Mutating an antibody Fv against a BrnT family toxin

The target was a bacterial BrnT family toxin: MEFEWDDDKAAANLRKHGVAFEDAVRVFFDPLAIREQDRVVDGEERWQIIGTIGGYTLLLVAHTTTDQNNGKELIRIISARKAEKIERRRYEAS

The starting Fv, with its heavy chain (HC) and light chain (LC) each numbered sequentially: VH: EVQLVESGGGLVQPGGSLRLSCAASGYIFSRYVMNWVRQAPGKGLEWMGWIVSGNGKTIYADSVKGRFTFSLDTSKSTAYLQMNSLRAEDTAVYYCARQHSADSIDYWGQGTLVTVSS VL: DIQMTQSPSSLSASVGDRVTITCKASQNIFSILAWYQQKPGKAPKALIYSASSLESGVPYRFSGSGSGTDFTLTISSLQPEDFATYYCQQYYGFTLTFGQGTKVEIK

A model of the two together, with the target as the first chain:
Amino acid sequence: MEFEWDDDKAAANLRKHGVAFEDAVRVFFDPLAIREQDRVVDGEERWQIIGTIGGYTLLLVAHTTTDQNNGKELIRIISARKAEKIERRRYEAS
Amino acid sequence: EVQLVESGGGLVQPGGSLRLSCAASGYIFSRYVMNWVRQAPGKGLEWMGWIVSGNGKTIYADSVKGRFTFSLDTSKSTAYLQMNSLRAEDTAVYYCARQHSADSIDYWGQGTLVTVSS
Amino acid sequence: DIQMTQSPSSLSASVGDRVTITCKASQNIFSILAWYQQKPGKAPKALIYSASSLESGVPYRFSGSGSGTDFTLTISSLQPEDFATYYCQQYYGFTLTFGQGTKVEIK
Repeated sequence: MEFEWDDDKAAANLRKHGVAFEDAVRVFFDPLAIREQDRVVDGEERWQIIGTIGGYTLLLVAHTTTDQNNGKELIRIISARKAEKIERRRYEAS
Repeated sequence: EVQLVESGGGLVQPGGSLRLSCAASGYIFSRYVMNWVRQAPGKGLEWMGWIVSGNGKTIYADSVKGRFTFSLDTSKSTAYLQMNSLRAEDTAVYYCARQHSADSIDYWGQGTLVTVSS
Repeated sequence: DIQMTQSPSSLSASVGDRVTITCKASQNIFSILAWYQQKPGKAPKALIYSASSLESGVPYRFSGSGSGTDFTLTISSLQPEDFATYYCQQYYGFTLTFGQGTKVEIK
């Protein structure tokens, strides 16, 4: 699994939401994470993942995914924020 | 009180099979991840993989992939380790260890000894 | 996999000594590191999580520090009950890898 993002979007996300994309990467390694397809935009699958980075910090991360020829999934992070109550309930119910 | 109790260890011949149990109590079993960790005599800890107790998702370490299988009986709050094609190097104490989501391991069982010898 | 290398493999110390154990990760794991104590014939016991946070009931003579790739466990004044083997462990990725252990023996 490999990760990428637009640096300007990462800086904007940090100012707006207080979440660094470097920290948000860890959500993809949460064994209990909930990952679901949100929509398709111009043939690109858009996904959301709800997961923790530890210490009860739960995030919602918007991303795309691409299977690479090297057999590794490439994840592009679009945005990351703290989960809301309804998202936390979904995470805890699964 | 959180408790994890391993059982099913013993003496087994090379090429044999054995199933270990990890009986959990004192918490909501389905909300946690169960790790298996082994320790050969006089050696360090070796992580073997985990199973999500709520949905059965698994990850295996390369050293045990294909020969060992994790499973669950959620009605008994019990995790299982099925070991097949056992080798002398599988001789170890086997631990189950609880993990909350992406946090560190917080509770360990007492371990059960598996001895593989001809 | 993320490899964890502990140093030293063993050490001898006297009661009251300051003991330092190091752990190095093969890649950045931020502060996603735990320390465990194991006495002979016993299960490991959790000491520290998140590199520096003490588990409940762990004596204050234990401390952890570091981030990124280099981590340290310190025992400020070694007690008789502290002679044990200590393991670091990363839990950043899907795999949970341990250091090889550091045995602390009485001099």

All structures and effects on binding here came from structure prediction, so they are plausible estimates and not measurements.

The first variant carried LC Y92I, and predicted binding was reduced. The tyrosine in CDR-L3 had rested against target R26, whereas isoleucine only grazed target F29. HC D103 gained a salt bridge to R26, but HC V52 lost contact with target P31. A shorter, branched side chain may have been a poor substitute for the broad ring. The starting design remained the template on which mutations were made.

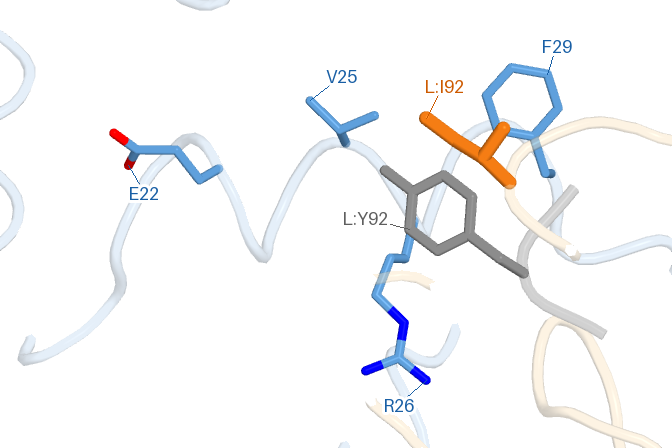
LC Y92I near target E22, V25, R26 and F29, with the old side chain in gray, the new one in orange and target residues in blue. In every panel, a dashed line is a polar contact in that particular model; some don't hold up in repeat predictions, and the text doesn't count them.

HC S101P and A102G, together in CDR-H3, improved predicted binding. Proline kept the serine's contact with target L32. Glycine kept the alanine's backbone hydrogen bond to target R26 but gave up its contact with D30, and HC V33 came away from target P31. The contacts therefore did not explain the gain, though a rigid proline beside a flexible glycine may have suited the turn of the loop. This variant became the template.

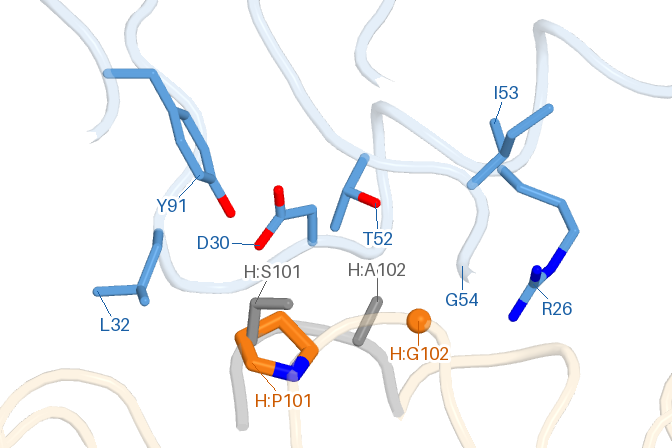
HC S101P and A102G with target R26, D30, L32, T52, I53 and G54.

With LC G93P and F94L, predicted binding was greatly reduced. The glycine had lightly touched target F29 and the phenylalanine had lain against it, but the variant could not be placed reliably, so its contacts were unknown. Restricting the CDR-L3 backbone or removing the aromatic ring could each have been responsible. Neither mutation was kept.

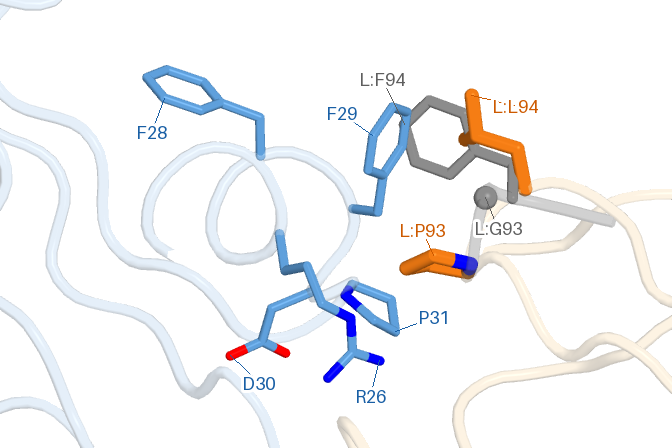
LC G93P and F94L, overlaid on the earlier design's pose, near target R26, F28, F29 and P31.

LC F30L and S31K, in CDR-L1, improved predicted binding. Leucine lay against target E22 as phenylalanine had, and neither serine nor lysine held a consistent contact. One possible explanation was the added positive charge near the acidic target residues E22 and D23, although the two mutations were not separated. Both joined the template.

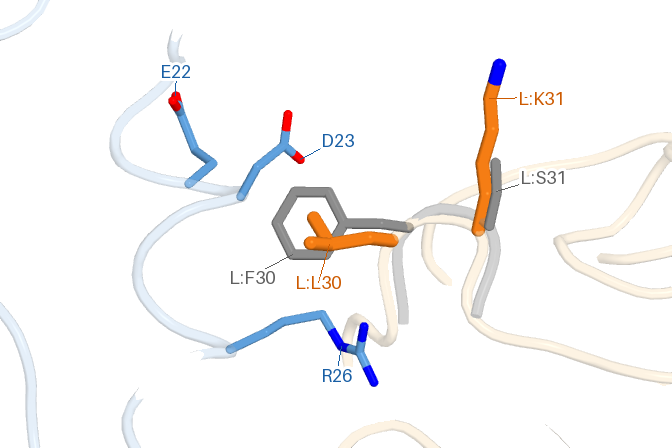
LC F30L and S31K near target E22, D23 and R26.

Next came LC I32F, which improved predicted binding. Isoleucine had contacted only target R26, while the larger ring covered both V25 and R26, plausibly a better fit to this helix. The interface shifted too. HC Y32 gained a hydrogen bond to target Y56, and HC H100 settled against T52 and Y56. HC P101 left target L32, and the hydrogen bonds from HC G102 to R26 and from HC D103 to G55 were lost.

This became the template. In its pose, HC P101 made a backbone hydrogen bond to target R26, HC G102 bonded to target G54, and LC K31 formed a salt bridge with target D23.

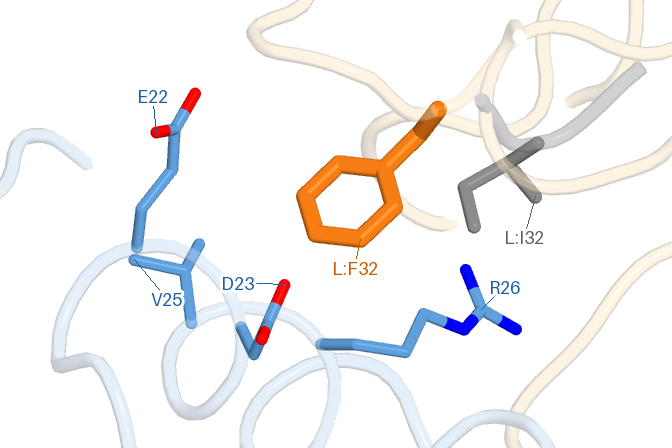
LC I32F beside target E22, D23, V25 and R26.

Combining HC D103A with LC L30M reduced predicted binding. The aspartate had sat against target G54, and alanine only brushed G54 and R26. Methionine kept the leucine's contact with target V25 and also reached E22. Despite some new contacts elsewhere, HC Y32 lost its hydrogen bond to target Y56 and HC H100 lost contact with the same residue, which may have been the cost. The template was retained.

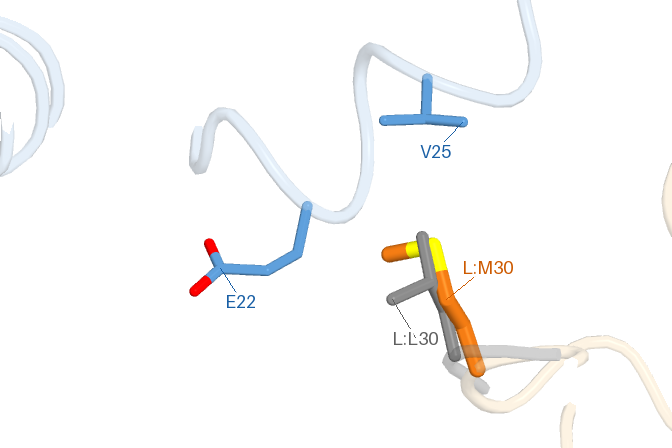
LC L30M next to target E22 and V25.

Predicted binding was sharply reduced by HC G102S. The glycine had made a backbone-to-backbone hydrogen bond with target G54. Serine instead hydrogen bonded to target R26 and T52 and pressed against R26, T52 and I53, while HC R31 lost contact with target E92. The new bonds did not compensate, perhaps because a side chain here kept the loop from lying close to G54. Glycine stayed.

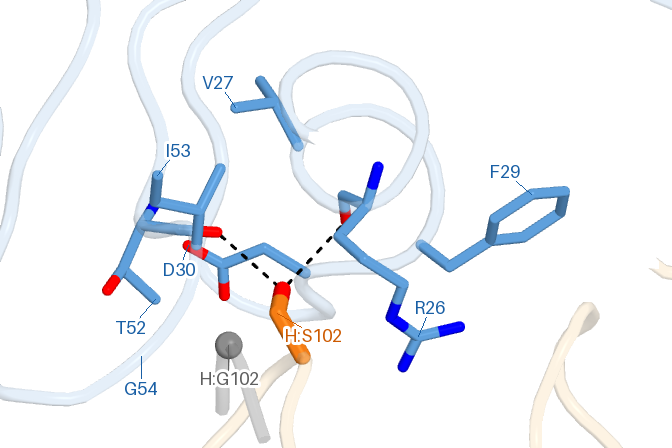
HC G102S among target R26, F29, T52, I53 and G54.

LC G93S with F94H also left predicted binding much reduced. Histidine still lay against target F29, but serine only skimmed F29 and lacked the glycine's backbone hydrogen bond to target R26. On the HC, G102 traded its bond to target G54 for one to R26, and Y32 and H100 lost their links to target Y56. Either a changed loop shape or a more polar ring beside F29 could have mattered. The pair was dropped.

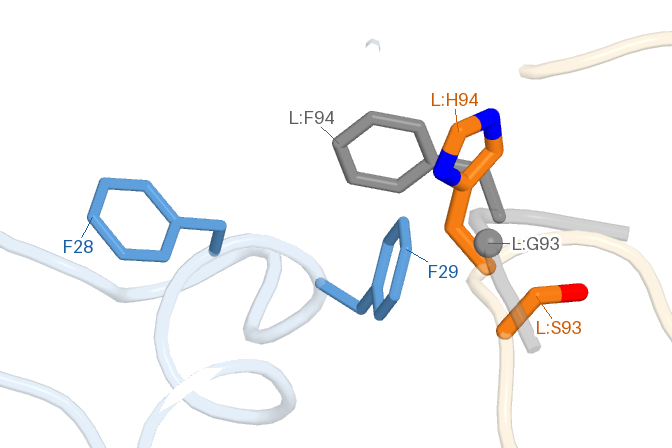
LC G93S and F94H beside target F28 and F29.

HC D106V and LC L30N strongly reduced predicted binding. The aspartate had been at the fringe of target Y56, and valine made no lasting contact. Leucine had covered target V25, whereas asparagine only brushed E22 and D23. The HC also lost contacts with target E92, Y56 and T52. Removing a hydrophobic partner for V25 was a plausible cause, but D106 may also have supported CDR-H3. Neither mutation was carried forward.

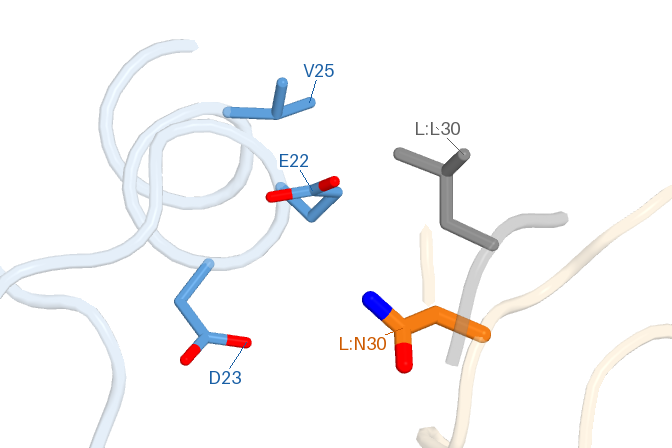
LC L30N near target E22, D23 and V25.

The single mutation LC Y92L reduced predicted binding. In this template the tyrosine only grazed target M1, F3 and V25. Leucine contacted target F29 and made a backbone hydrogen bond to R26, but its neighbors lost ground: LC F32 left V25, LC Y91 no longer lay against R26, and LC G93 lost its bond to R26. With isoleucine also disfavored earlier, the tyrosine may have helped position the loop. It was kept.

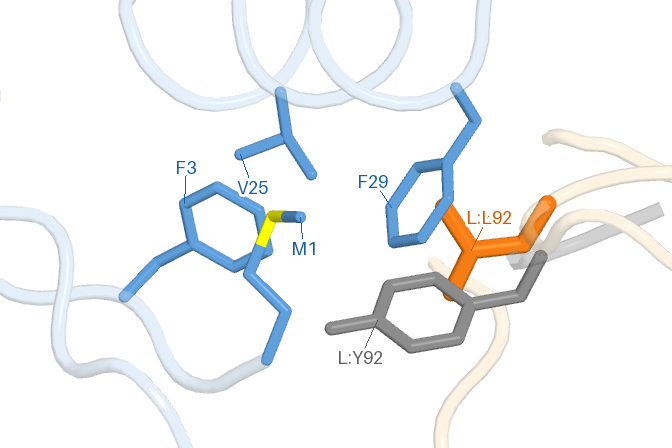
LC Y92L with target M1, F3, V25 and F29.

For HC R98S with LC F94Y, predicted binding was reduced. Tyrosine preserved the contact with target F29 and added a hydrogen bond to the backbone of F28. Serine lost the arginine's faint contact with target Y56, and the backbone bonds from HC P101 to R26 and from HC G102 to G54 disappeared. R98 may have braced the base of CDR-H3, so the tyrosine could not be judged alone. The template did not change.

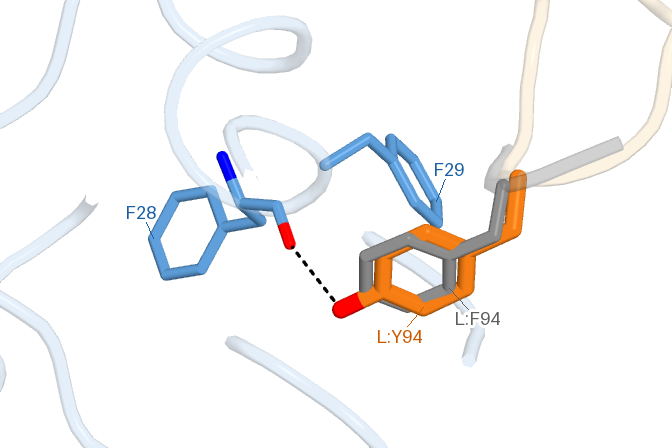
LC F94Y beside target F28 and F29.

HC P101S and LC F32I restored two starting residues, and predicted binding was substantially reduced. Proline had rested against target T52 and bonded to R26 through its backbone, while serine hydrogen bonded to D30 and T52. Isoleucine contacted target R26 but not V25. The links from HC H100 to target Y56 and from HC G102 to G54 were lost as well. This agreed with the earlier benefit of LC F32, without isolating the proline's role. Both reversions were discarded.

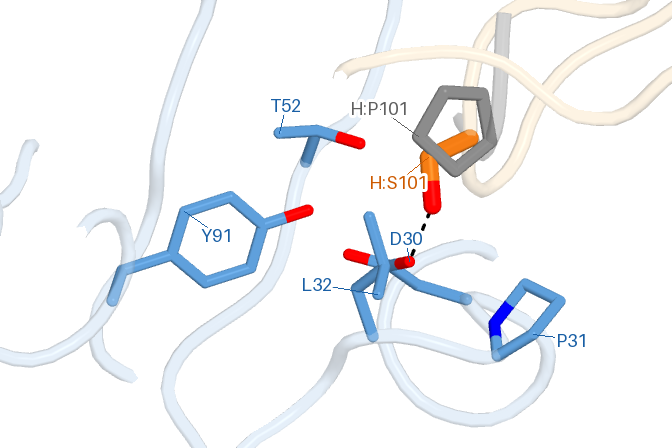
HC P101S near target D30, P31, L32, T52 and Y91.

HC D103E lengthened a side chain by one carbon and greatly reduced predicted binding. Aspartate had lain against target G54. Glutamate contacted G54 and Y56 and hydrogen bonded to the backbone of G55 and Y56. Meanwhile, HC Y32 lost its bond to Y56, HC H100 left T52, and HC P101 lost its bond to R26. Since the charge was the same, the extra reach probably unsettled the neighbors. Aspartate was retained.

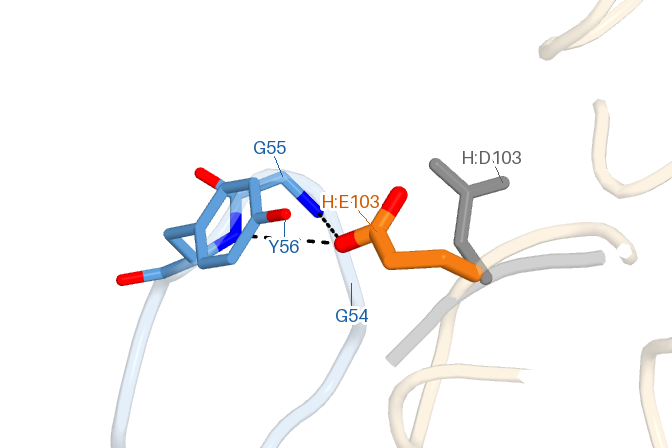
HC D103E at target G54, G55 and Y56, with the old binder overlaid on the new pose.

Pairing HC D103W with LC Y91S reduced predicted binding by a wide margin. Tryptophan extended the aspartate's contact from target G54 to G55 and bonded to the G55 backbone. Serine kept the tyrosine's backbone bond to target R26 but no longer lay against that residue. HC P101 lost its hold on R26 and T52, and HC Y32 its bond to Y56. Added bulk at one site and a missing ring at the other were both possible causes. The pair was set aside.

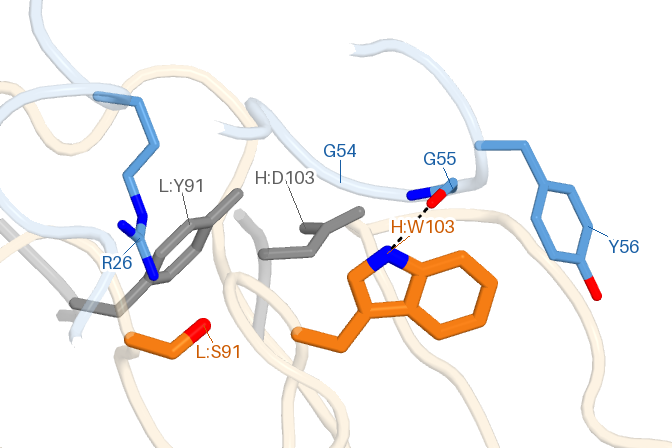
HC D103W and LC Y91S with target R26, G54, G55 and Y56.

HC D103Q plus LC G93Y gave heavily reduced predicted binding. The aspartate had contacted target G54 and the glycine had bonded to target R26, but the variant's placement was too uncertain to say what replaced them. Both mutations enlarged residues at positions that seemed to prefer small ones. The template stayed as it was.

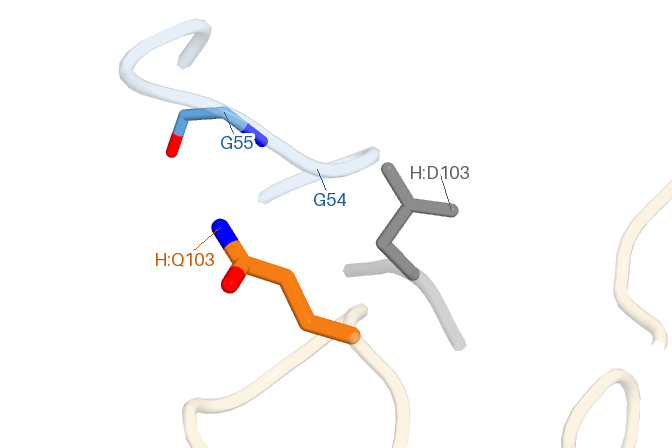
HC D103Q near target G54 and G55.

LC G93N alone was enough to reduce predicted binding greatly. Asparagine lay against target F29 in place of the glycine's backbone bond to R26. LC Y92 and HC G102 gained bonds to R26, but LC Y91 no longer rested against it and HC G102 lost its bond to G54. Together with the proline, serine and tyrosine variants, this suggested that CDR-L3 needed a backbone shape most accessible to glycine. The mutation was not kept.

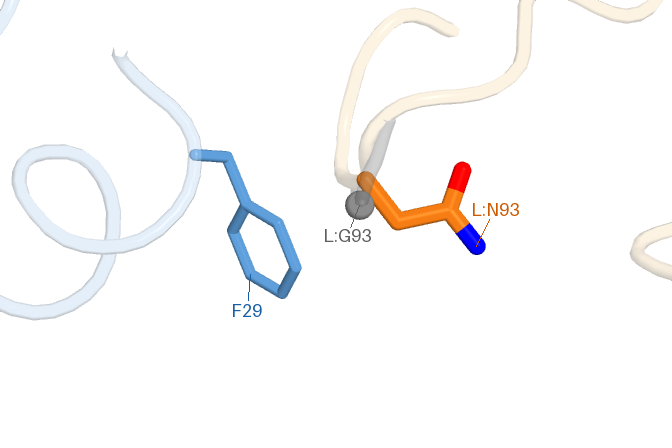
LC G93N beside target F29.

With HC G102P and LC K31N, predicted binding was again far reduced. Proline contacted target R26, F29, T52 and I53 but lacked the glycine's backbone bond to G54. Asparagine lost the lysine's salt bridge to target D23 and found no stable partner. HC contacts with target E92 and Y56 went too. Proline may have crowded the site as serine seemed to, though the lost charge could also have contributed. Both mutations were dropped.

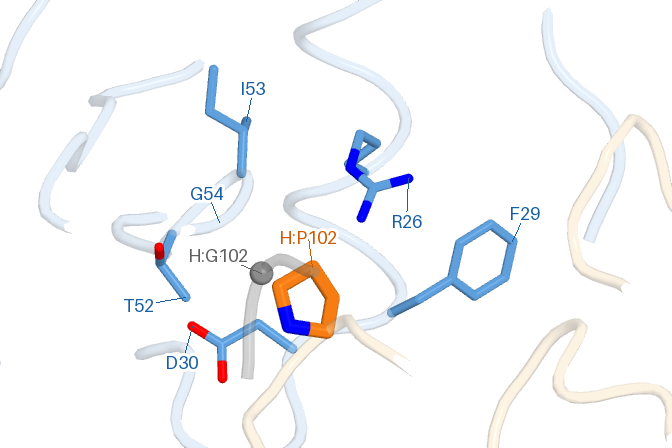
HC G102P among target R26, F29, T52, I53 and G54.

HC S30R combined with HC G102S greatly reduced predicted binding. At position 30, in CDR-H1, serine had skimmed target L32, and arginine only skimmed L32 and E92. S102 contacted target T52 and I53 and hydrogen bonded to R26 and I53, again without the glycine's bond to G54, while HC P101 left T52. G102S had been similarly costly alone, so the arginine evidently offered no rescue. The template was retained.

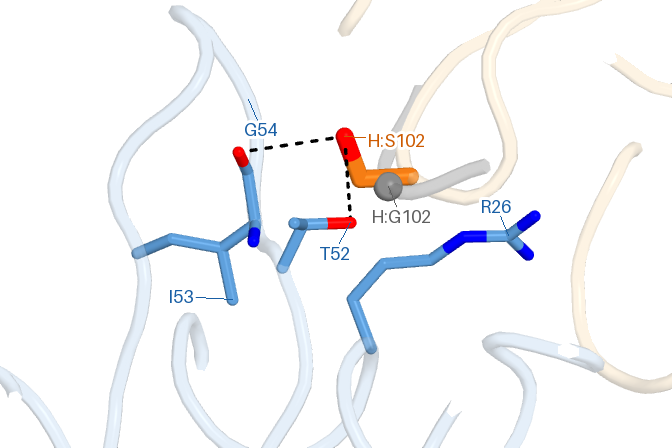
HC G102S with target R26, T52, I53 and G54.

The best design overall carried HC S101P and A102G with LC F30L, S31K and I32F. Its predicted binding was greatly improved over the start, and its interface was modelled with confidence.

Its sequence was: VH: EVQLVESGGGLVQPGGSLRLSCAASGYIFSRYVMNWVRQAPGKGLEWMGWIVSGNGKTIYADSVKGRFTFSLDTSKSTAYLQMNSLRAEDTAVYYCARQHPGDSIDYWGQGTLVTVSS VL: DIQMTQSPSSLSASVGDRVTITCKASQNILKFLAWYQQKPGKAPKALIYSASSLESGVPYRFSGSGSGTDFTLTISSLQPEDFATYYCQQYYGFTLTFGQGTKVEIK

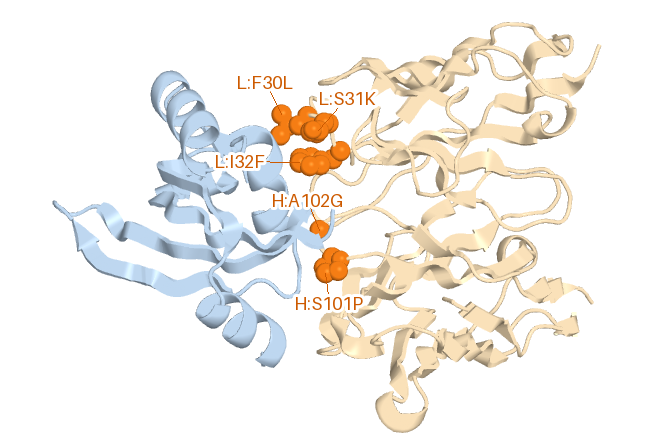
The final complex, with the target in pale blue, the binder in pale orange and side chains that differ from the start as orange spheres.

The predictions favored a binder that surrounded target R26, with aromatic rings at LC F32 and Y91 and backbone hydrogen bonds from LC Y91, LC G93 and HC P101. Along the same helix, they favored hydrophobic cover for target V25 from LC L30 and F32, a positive LC K31 opposite D23, and a ring at LC F94 against F29. Of these side chains, only F32 was supported by a single mutation. Tyrosine was also preferred at LC 92 over leucine or isoleucine.

Across target T52 to Y56, the predictions favored a compact CDR-H3, with HC P101 against T52 and both G102 and the short D103 at G54. HC H100 and Y32 held target Y56, while HC W50 and V52 covered P31, V52 reached L32, and R31 met E92, although these residues were never varied.

The clearest things to avoid were a side chain at HC G102 or LC G93 and a longer one at HC D103. Extra hydrogen bonds or contacts at a mutated residue repeatedly came with reduced predicted binding when the existing hold on target R26, G54 or Y56 was disturbed.